Biochemist: This site mixes greasy side chains and prolines with acidic groups. How does a binder cover the former without leaving the latter short of polar partners?

Structural biologist: That is the problem facing a nanobody against this Fe/B12 periplasmic-binding domain-containing protein from Bacteroidota. The structures and binding outcomes here are all computational predictions, not measurements.

Biochemist: Here is the target: MLSEIVSPNPEAPVMVIFGGSPIRRAEVLNLIKSIDADITAYGVLSQEEGLQLLQSLPLVSLVLIGGRYTEDQRFAIKQFIADKLPHTAVTEPGWAYTYNDENIKKDLTKKLAEKMIIRNINNKTK

And the starting nanobody, our first reference: EVQLVESGGGVVQPGGSLRLSCVASRINFRFTLLAWYRQTPGNQRDWLATISFSGITHYADSVKGRFTVSRDNAKNTVYLQMNSLRPEDTALYYCRDRHKGYWGQGTLVTVSS

Folding the sequences together gives this model.
Amino acid sequence: MLSEIVSPNPEAPVMVIFGGSPIRRAEVLNLIKSIDADITAYGVLSQEEGLQLLQSLPLVSLVLIGGRYTEDQRFAIKQFIADKLPHTAVTEPGWAYTYNDENIKKDLTKKLAEKMIIRNINNKTK
Amino acid sequence: EVQLVESGGGVVQPGGSLRLSCVASRINFRFTLLAWYRQTPGNQRDWLATISFSGITHYADSVKGRFTVSRDNAKNTVYLQMNSLRPEDTALYYCRDRHKGYWGQGTLVTVSS
């Protein structure tokens, strides 16, 4: 049920994907692999599973909420992020922009780059 | 608070085997990513192996093929099966919660004739 890309680097950014189906979740994970970035990504198939996972993660760089999640599910996920993970970015294909692979890859690349830049600066100054 | 307890260390001859255990408590084990490390005196802790939520494993080159990490979610336990042990495997072995950063107390493995 859970799908994973696990970086051997414990400092790699963490991403969570709320997928609507096993097939589409797998396609989104393949898009993530194509970014050629050192990331850890977890894909879930339900709101309940995804919120339980987010409760176990102290740092998350980016959450993707799949297009098939309802407005109420989406609100609950975003409320949890605002309360518990306030620095986590959110991407919402089909809701914040037109749902297609090119737009998804573009938004993922932009938001991960923003988070990786911030992390690199902090790591260098420590 | 998360609690990680390693066990199974001991003295073994070169070429021997040991199985280490890491029992986790006060944690949602389904979503716990555990890793094994080892430390020799005067050195930093070296990463050895990681096991993901669904059992995907990664290994350091120094132990690949000799060590196997596994998990039993019913027992809240991660195992490290160590085979073909060498004197350079002598160390204090730790488990770690990768995302939360908690460490166990360690279990000592000594490989000597």

Numbering runs sequentially along each chain, without an antibody scheme. Round one makes R30M in CDR1, L33Y in the same loop and I56F in CDR2.

Structural biologist: The variant ranks far lower, with no reliable pose. In the reference, binder Arg30 pairs with target Glu49, Leu33 rests on target Val6, and Ile56 grazes target Glu4. Lost charge or added bulk could each be responsible.

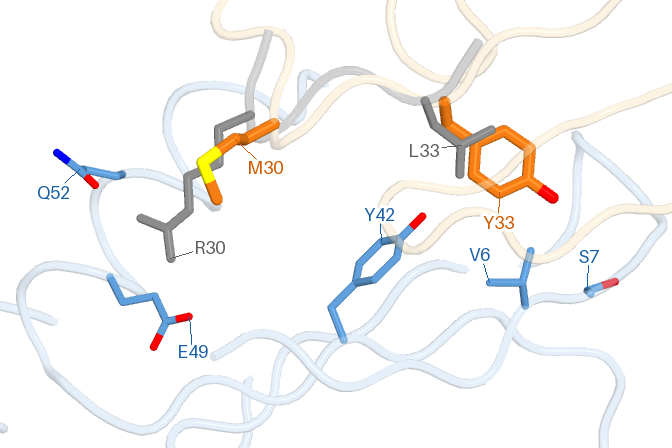
L33Y and R30M near target Val6, Tyr42 and Glu49, with old side chains gray, new ones orange and target residues blue. Only one of the repeated predictions is pictured each time, with dashes for its possible hydrogen bonds; the description keeps to bonds found in a majority of the models.

Biochemist: Round two combines N28D and L33P in CDR1 with S54N in CDR2.

Structural biologist: Predicted binding is much weaker, and the model cannot place the nanobody reliably. Binder Asn28 only brushes target Gln52, but Ser54 hydrogen-bonds to target Glu4. Those bonds may suffer, or proline may distort the backbone at 33.

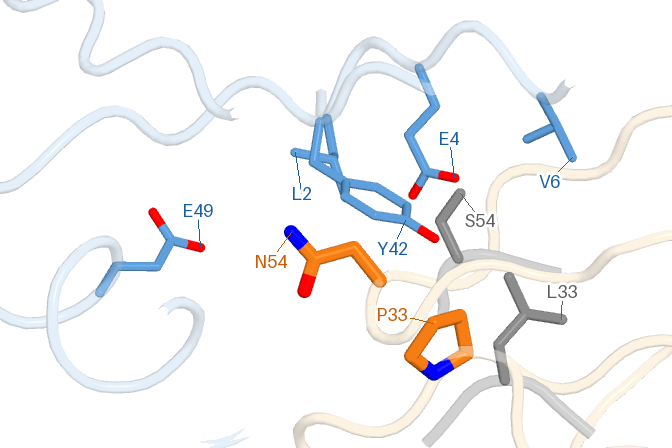
S54N and L33P beside target Glu4, Val6 and Tyr42.

Biochemist: What about L33K with G55K, in CDR2?

Structural biologist: That scores far below the reference, without a dependable pose. Lysine puts a charge where binder Leu33 meets the nonpolar target Val6, and it may restrict the turn at Gly55, which skims target Glu4.

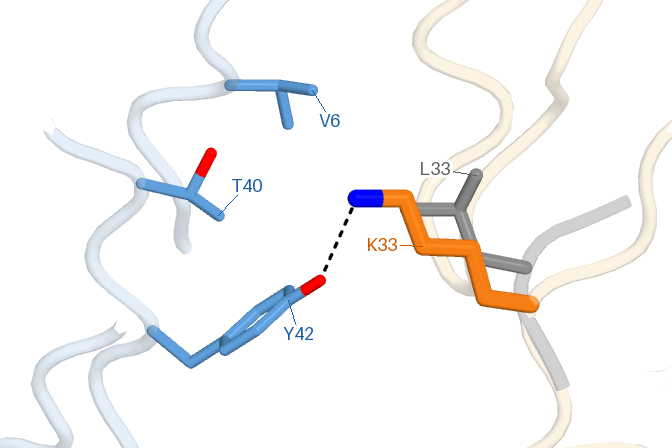
L33K with target Val6, Thr40 and Tyr42.

Biochemist: And L33R by itself?

Structural biologist: It is far less likely to bind, by the model, and no convincing complex forms. This swap is isolated, so I infer that a long, charged side chain suits the space by target Val6 poorly.

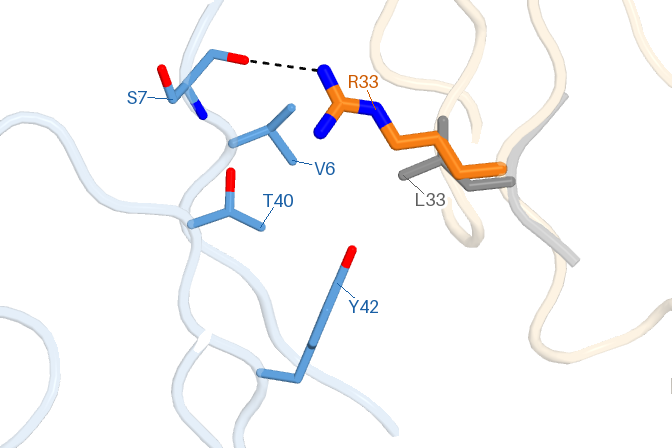
L33R among target Val6, Ser7, Thr40 and Tyr42.

Biochemist: Round five is F53M alone, in CDR2.

Structural biologist: It is predicted to bind much more weakly, with its placement uncertain. Binder Phe53 lies against target Leu2, Glu4, Tyr42 and Leu53, and its backbone bonds to Glu4. In this background, flexible methionine may anchor the loop less well than a rigid ring.

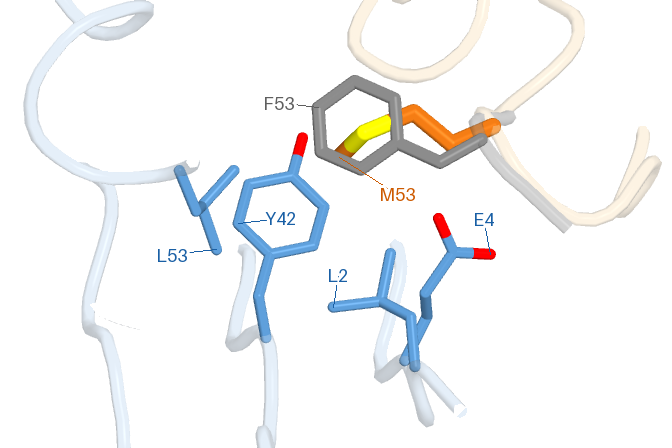
F53M surrounded by target Leu2, Glu4, Tyr42 and Leu53.

Biochemist: Next come S52T in CDR2, and R98P and H99L in CDR3.

Structural biologist: Together they rank far lower and give no trustworthy pose. Binder Ser52 hydrogen-bonds to target Glu4, Arg98 to target Thr40 and the Ser7 and Asn9 backbone, and His99 to target Tyr42. Proline and leucine side chains cannot make such bonds, though no single swap can be blamed.

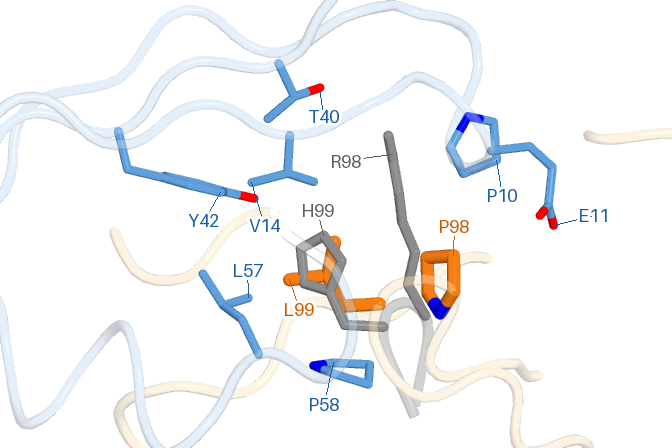
H99L and R98P near target Pro10, Thr40, Tyr42 and Leu57.

Biochemist: What does S54L do?

Structural biologist: Predicted binding is stronger, and this becomes the reference. Binder Ser54 offered hydrogen bonds to target Glu4; leucine gives up the side-chain bond but covers target Leu2, Ser3 and Glu4, while binder Ile56 settles against Glu4. The added burial probably outweighs the lost hydroxyl.

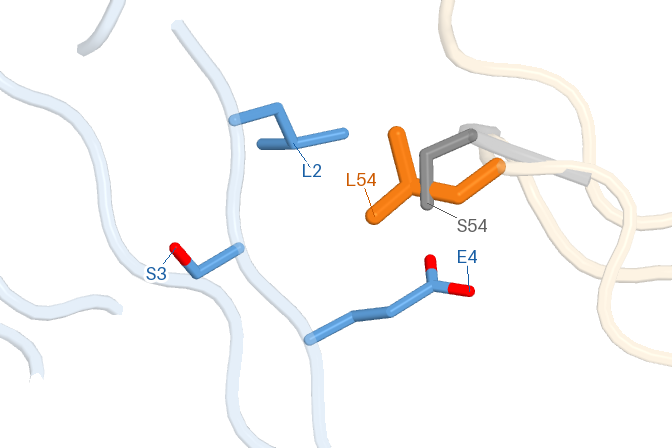
S54L alongside target Leu2, Ser3 and Glu4.

Biochemist: Round eight changes CDR3 with R98Q and K100R.

Structural biologist: The pair scores above the reference, and both are kept. Binder Gln98 stays against target Pro10, trading arginine's hydrogen bonds for ones to the Pro10 backbone and Glu11. Arg100 retains target Pro58 but leaves Ser56. The binder's framework Trp47 now meets Pro10, and its Ser52 and Ile56 meet target Val6. That suggests closer seating, though neither swap earns separate credit.

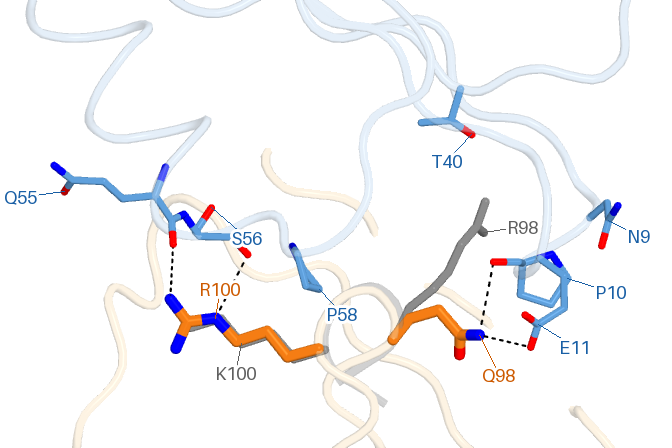
R98Q and K100R with target Pro10, Glu11, Ser56 and Pro58.

Biochemist: Then F31L in CDR1, with T50S and L54W in CDR2?

Structural biologist: That ranks far lower, and the pose shifts. Binder Phe31 covered target Leu2, Gln52 and Leu53; leucine keeps Gln52 and moves to Ser56. Binder Trp54 abandons the target's N-terminal stretch for Val44 and Glu49, and Arg30 loses its salt bridge. Position 50 makes only glancing contact either way. A smaller 31 or a bulkier 54 could unseat the nanobody.

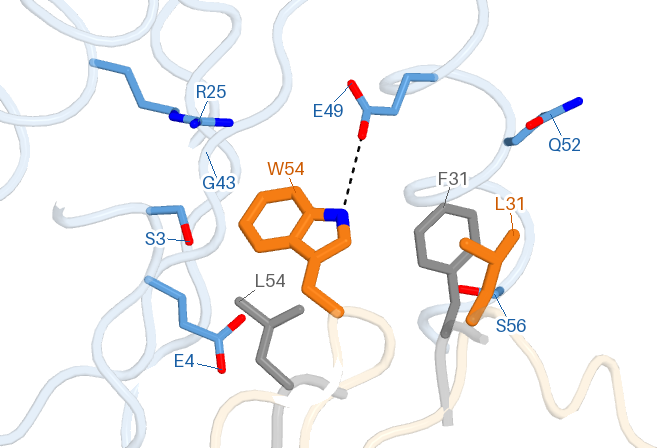
L54W and F31L near target Glu4, Glu49, Gln52 and Ser56.

Biochemist: Round ten has F31S and L33I, plus H58R in CDR2.

Structural biologist: It is much less likely to bind, by the model, with no settled pose. Serine cannot replace the binder's ring at 31. His58 hydrogen-bonds to the target Val6 backbone and lies along Val6, Ser7 and Pro8, a fit arginine may not copy. Binder Leu33 now only grazes target Tyr42, so isoleucine's part is unclear.

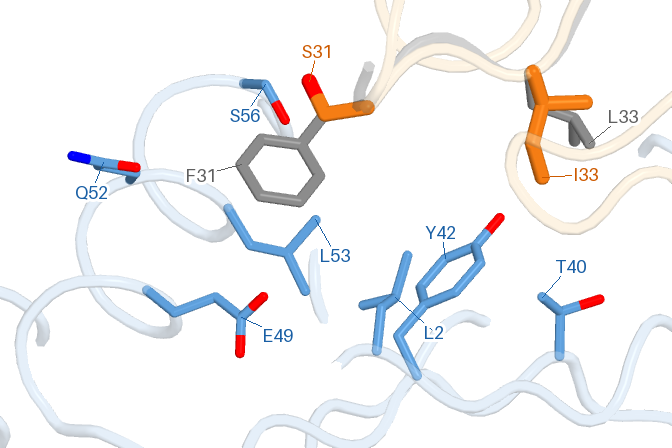
F31S and L33I, laid onto the reference pose, with target Tyr42, Gln52 and Leu53.

Biochemist: How do the conservative swaps S52T and I56V fare?

Structural biologist: They are predicted to bind more weakly. Binder Thr52 keeps serine's hydrogen bond to target Glu4, but Val56 hardly reaches Glu4 and loses target Val6, both of which isoleucine covered. Binder Leu54 also loses its backbone bond to Glu4. The shorter side chain, or threonine's extra methyl, may loosen CDR2.

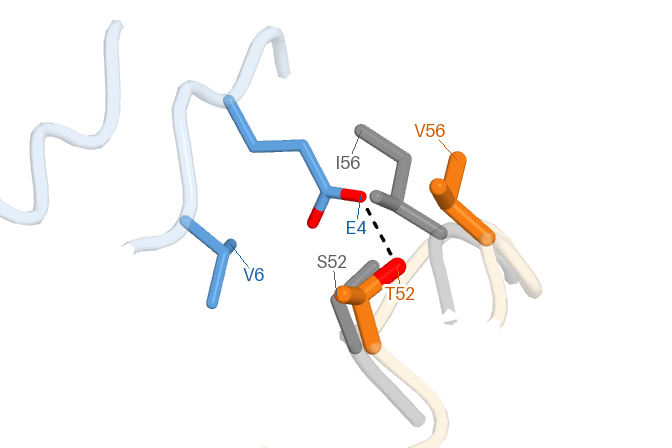
S52T and I56V beside target Glu4 and Val6.

Biochemist: And H58M with the reversal R100K?

Structural biologist: The variant scores below the reference. Binder Met58 still touches target Val6 and Pro8, but cannot make histidine's hydrogen bond to the backbone. Lys100 regains target Ser56, while binder Trp47 slides from target Pro10 to Pro8. The lost bond is plausible as a cause, but not isolated.

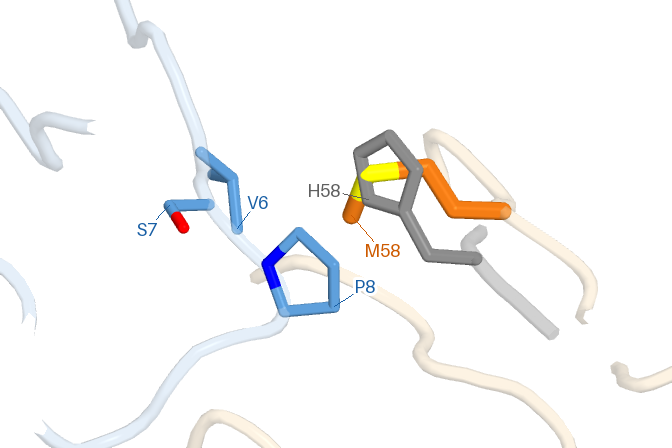
H58M against target Val6, Ser7 and Pro8.

Biochemist: Round thirteen tries F53M again, with G55S.

Structural biologist: It ranks about level, so the reference stays. Binder Met53 covers target Leu2, Tyr42 and Leu53 as phenylalanine does, and adds a backbone bond to Glu4. Ser55 makes no lasting contact, and binder His58 loses its hydrogen bond. Methionine's effect seems to depend on background; perhaps Leu54 now steadies the loop.

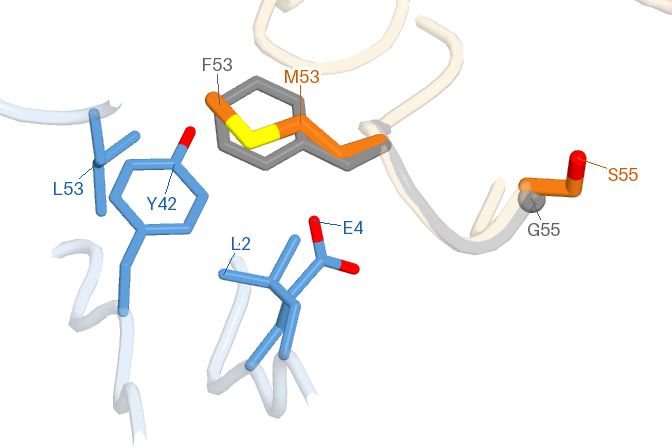
F53M and G55S near target Leu2, Glu4, Tyr42 and Leu53.

Biochemist: What of H58Y and Q98D?

Structural biologist: Predicted binding is far weaker, and no reliable complex emerges. Tyrosine may be too long for binder His58's place along target Val6 to Pro8. Aspartate cannot donate Gln98's hydrogen bonds and could repel target Glu11.

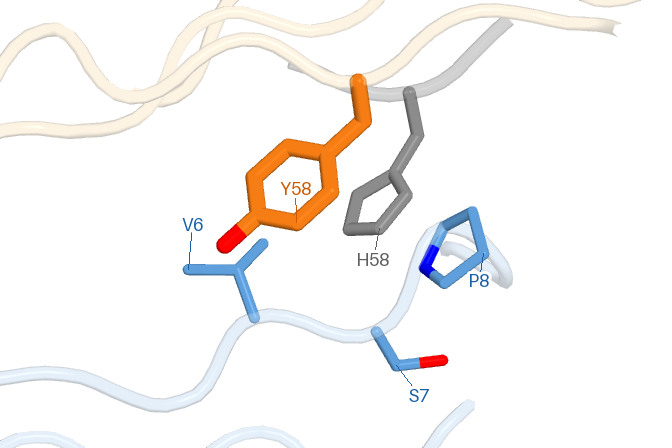
H58Y next to target Val6, Ser7 and Pro8.

Biochemist: Next, T50W and F53R.

Structural biologist: They score far below the reference despite new contacts. Where threonine skimmed target Pro10, binder Trp50 spreads from Val6 to Pro10. Arg53 forms salt bridges with target Glu4 and Glu49, but leaves Leu2 and Tyr42. Binder Arg30 loses Glu49 and Trp47 loses Pro10. Exposed salt bridges may be poor payment for nonpolar packing.

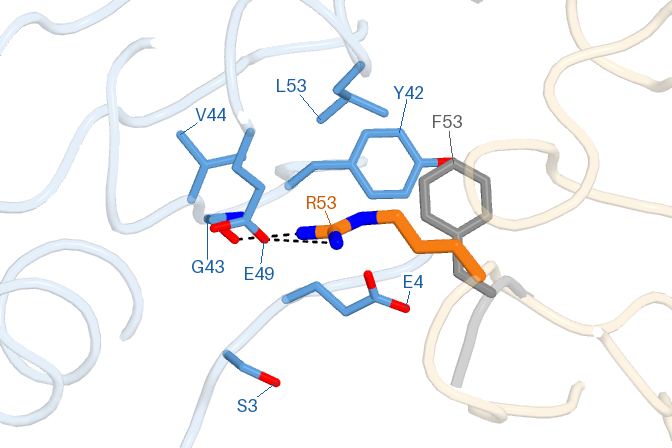
F53R among target Glu4, Tyr42, Glu49 and Leu53.

Biochemist: Round sixteen pairs L54T with I56E.

Structural biologist: It is predicted to bind much more weakly. Binder Thr54 hydrogen-bonds to target Glu4 but gives up Leu2 and Ser3. Glu56 replaces isoleucine's packing with a negative charge close to that same Glu4. Repulsion and lost coverage probably both contribute.

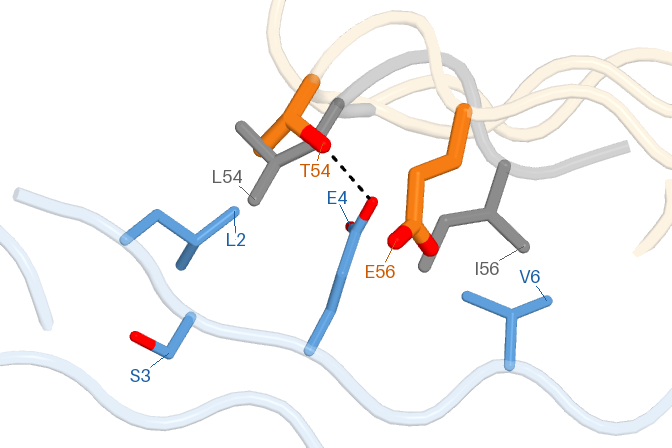
L54T and I56E with target Leu2, Ser3, Glu4 and Val6.

Biochemist: And F31S with L54F?

Structural biologist: That ranks far lower, in a displaced pose. Binder Ser31 loses the ring's packing and merely brushes target Ser56, while Phe54 leaves the N-terminal stretch for target Glu49. This echoes round nine, but both rounds shrink 31 and put a ring at 54, so the causes remain entangled.

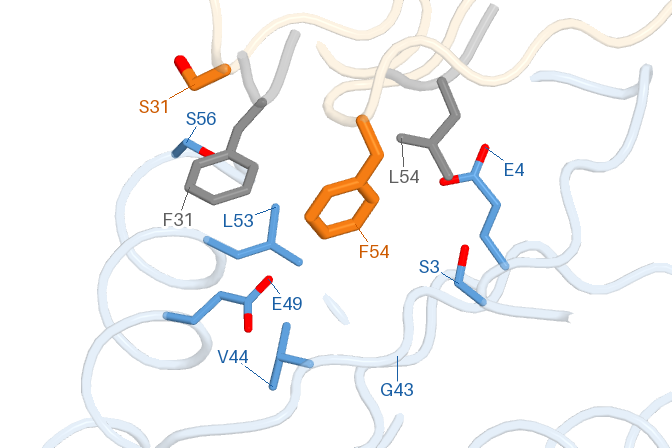
L54F and F31S near target Glu4, Glu49, Leu53 and Ser56.

Biochemist: Round eighteen makes F53M, L54R and H99Y.

Structural biologist: It is predicted to bind more tightly, and all three are carried forward. Binder Met53 holds phenylalanine's patch and adds a backbone bond to target Glu4. Arg54 keeps leucine's backbone bond and packs along target Met1, Leu2 and Glu4. Tyr99 preserves histidine's hydrogen bond to target Tyr42 and its contact with Leu57, and also reaches Val14. Binder Leu33 and Thr50 close on target Pro10, although Arg30's salt bridge goes. Broader coverage may explain the gain, which belongs to the combination.

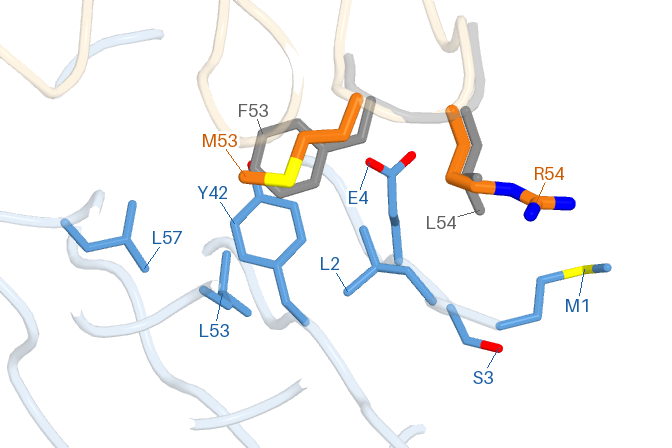
F53M and L54R beside target Met1, Leu2, Glu4, Tyr42 and Leu53.

Biochemist: Which design comes out best overall?

Structural biologist: That one, carrying F53M, S54R, R98Q, H99Y and K100R relative to the start. It ranks far higher than the starting nanobody, with a confidently predicted interface.

Its sequence is: EVQLVESGGGVVQPGGSLRLSCVASRINFRFTLLAWYRQTPGNQRDWLATISMRGITHYADSVKGRFTVSRDNAKNTVYLQMNSLRPEDTALYYCRDQYRGYWGQGTLVTVSS

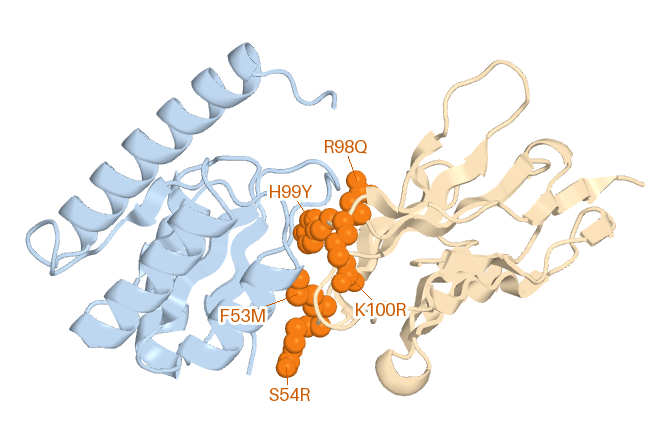
The whole final complex, with the target pale blue, the binder pale orange and side chains that differ from the start as orange spheres.

Biochemist: So what does this target want from a binder?

Structural biologist: The predictions favor a CDR2 that follows the target's N-terminal stretch, with binder Ser52 and the backbone at 53 and 54 hydrogen-bonding to Glu4. Binder position 53 needs a nonpolar side chain against target Leu2, Tyr42 and Leu53: phenylalanine, or methionine in a suitable background. Position 54 suits the aliphatic reach of leucine or arginine, while binder Ile56 and His58 cover target Val6.

Around that, they favor binder Phe31 against the target helix at Gln52 and Leu53, binder Leu33, Trp47, Thr50 and Gln98 around target Pro10, and a ring at 99 that hydrogen-bonds to target Tyr42.

They disfavor arginine at binder 33 and, on the weaker evidence of combined swaps, other replacements there, a smaller 31, a charged 53, rings at 54, and acids facing target Glu4 or Glu11. Here, snug packing backed by hydrogen bonds appears to count for more than extra salt bridges.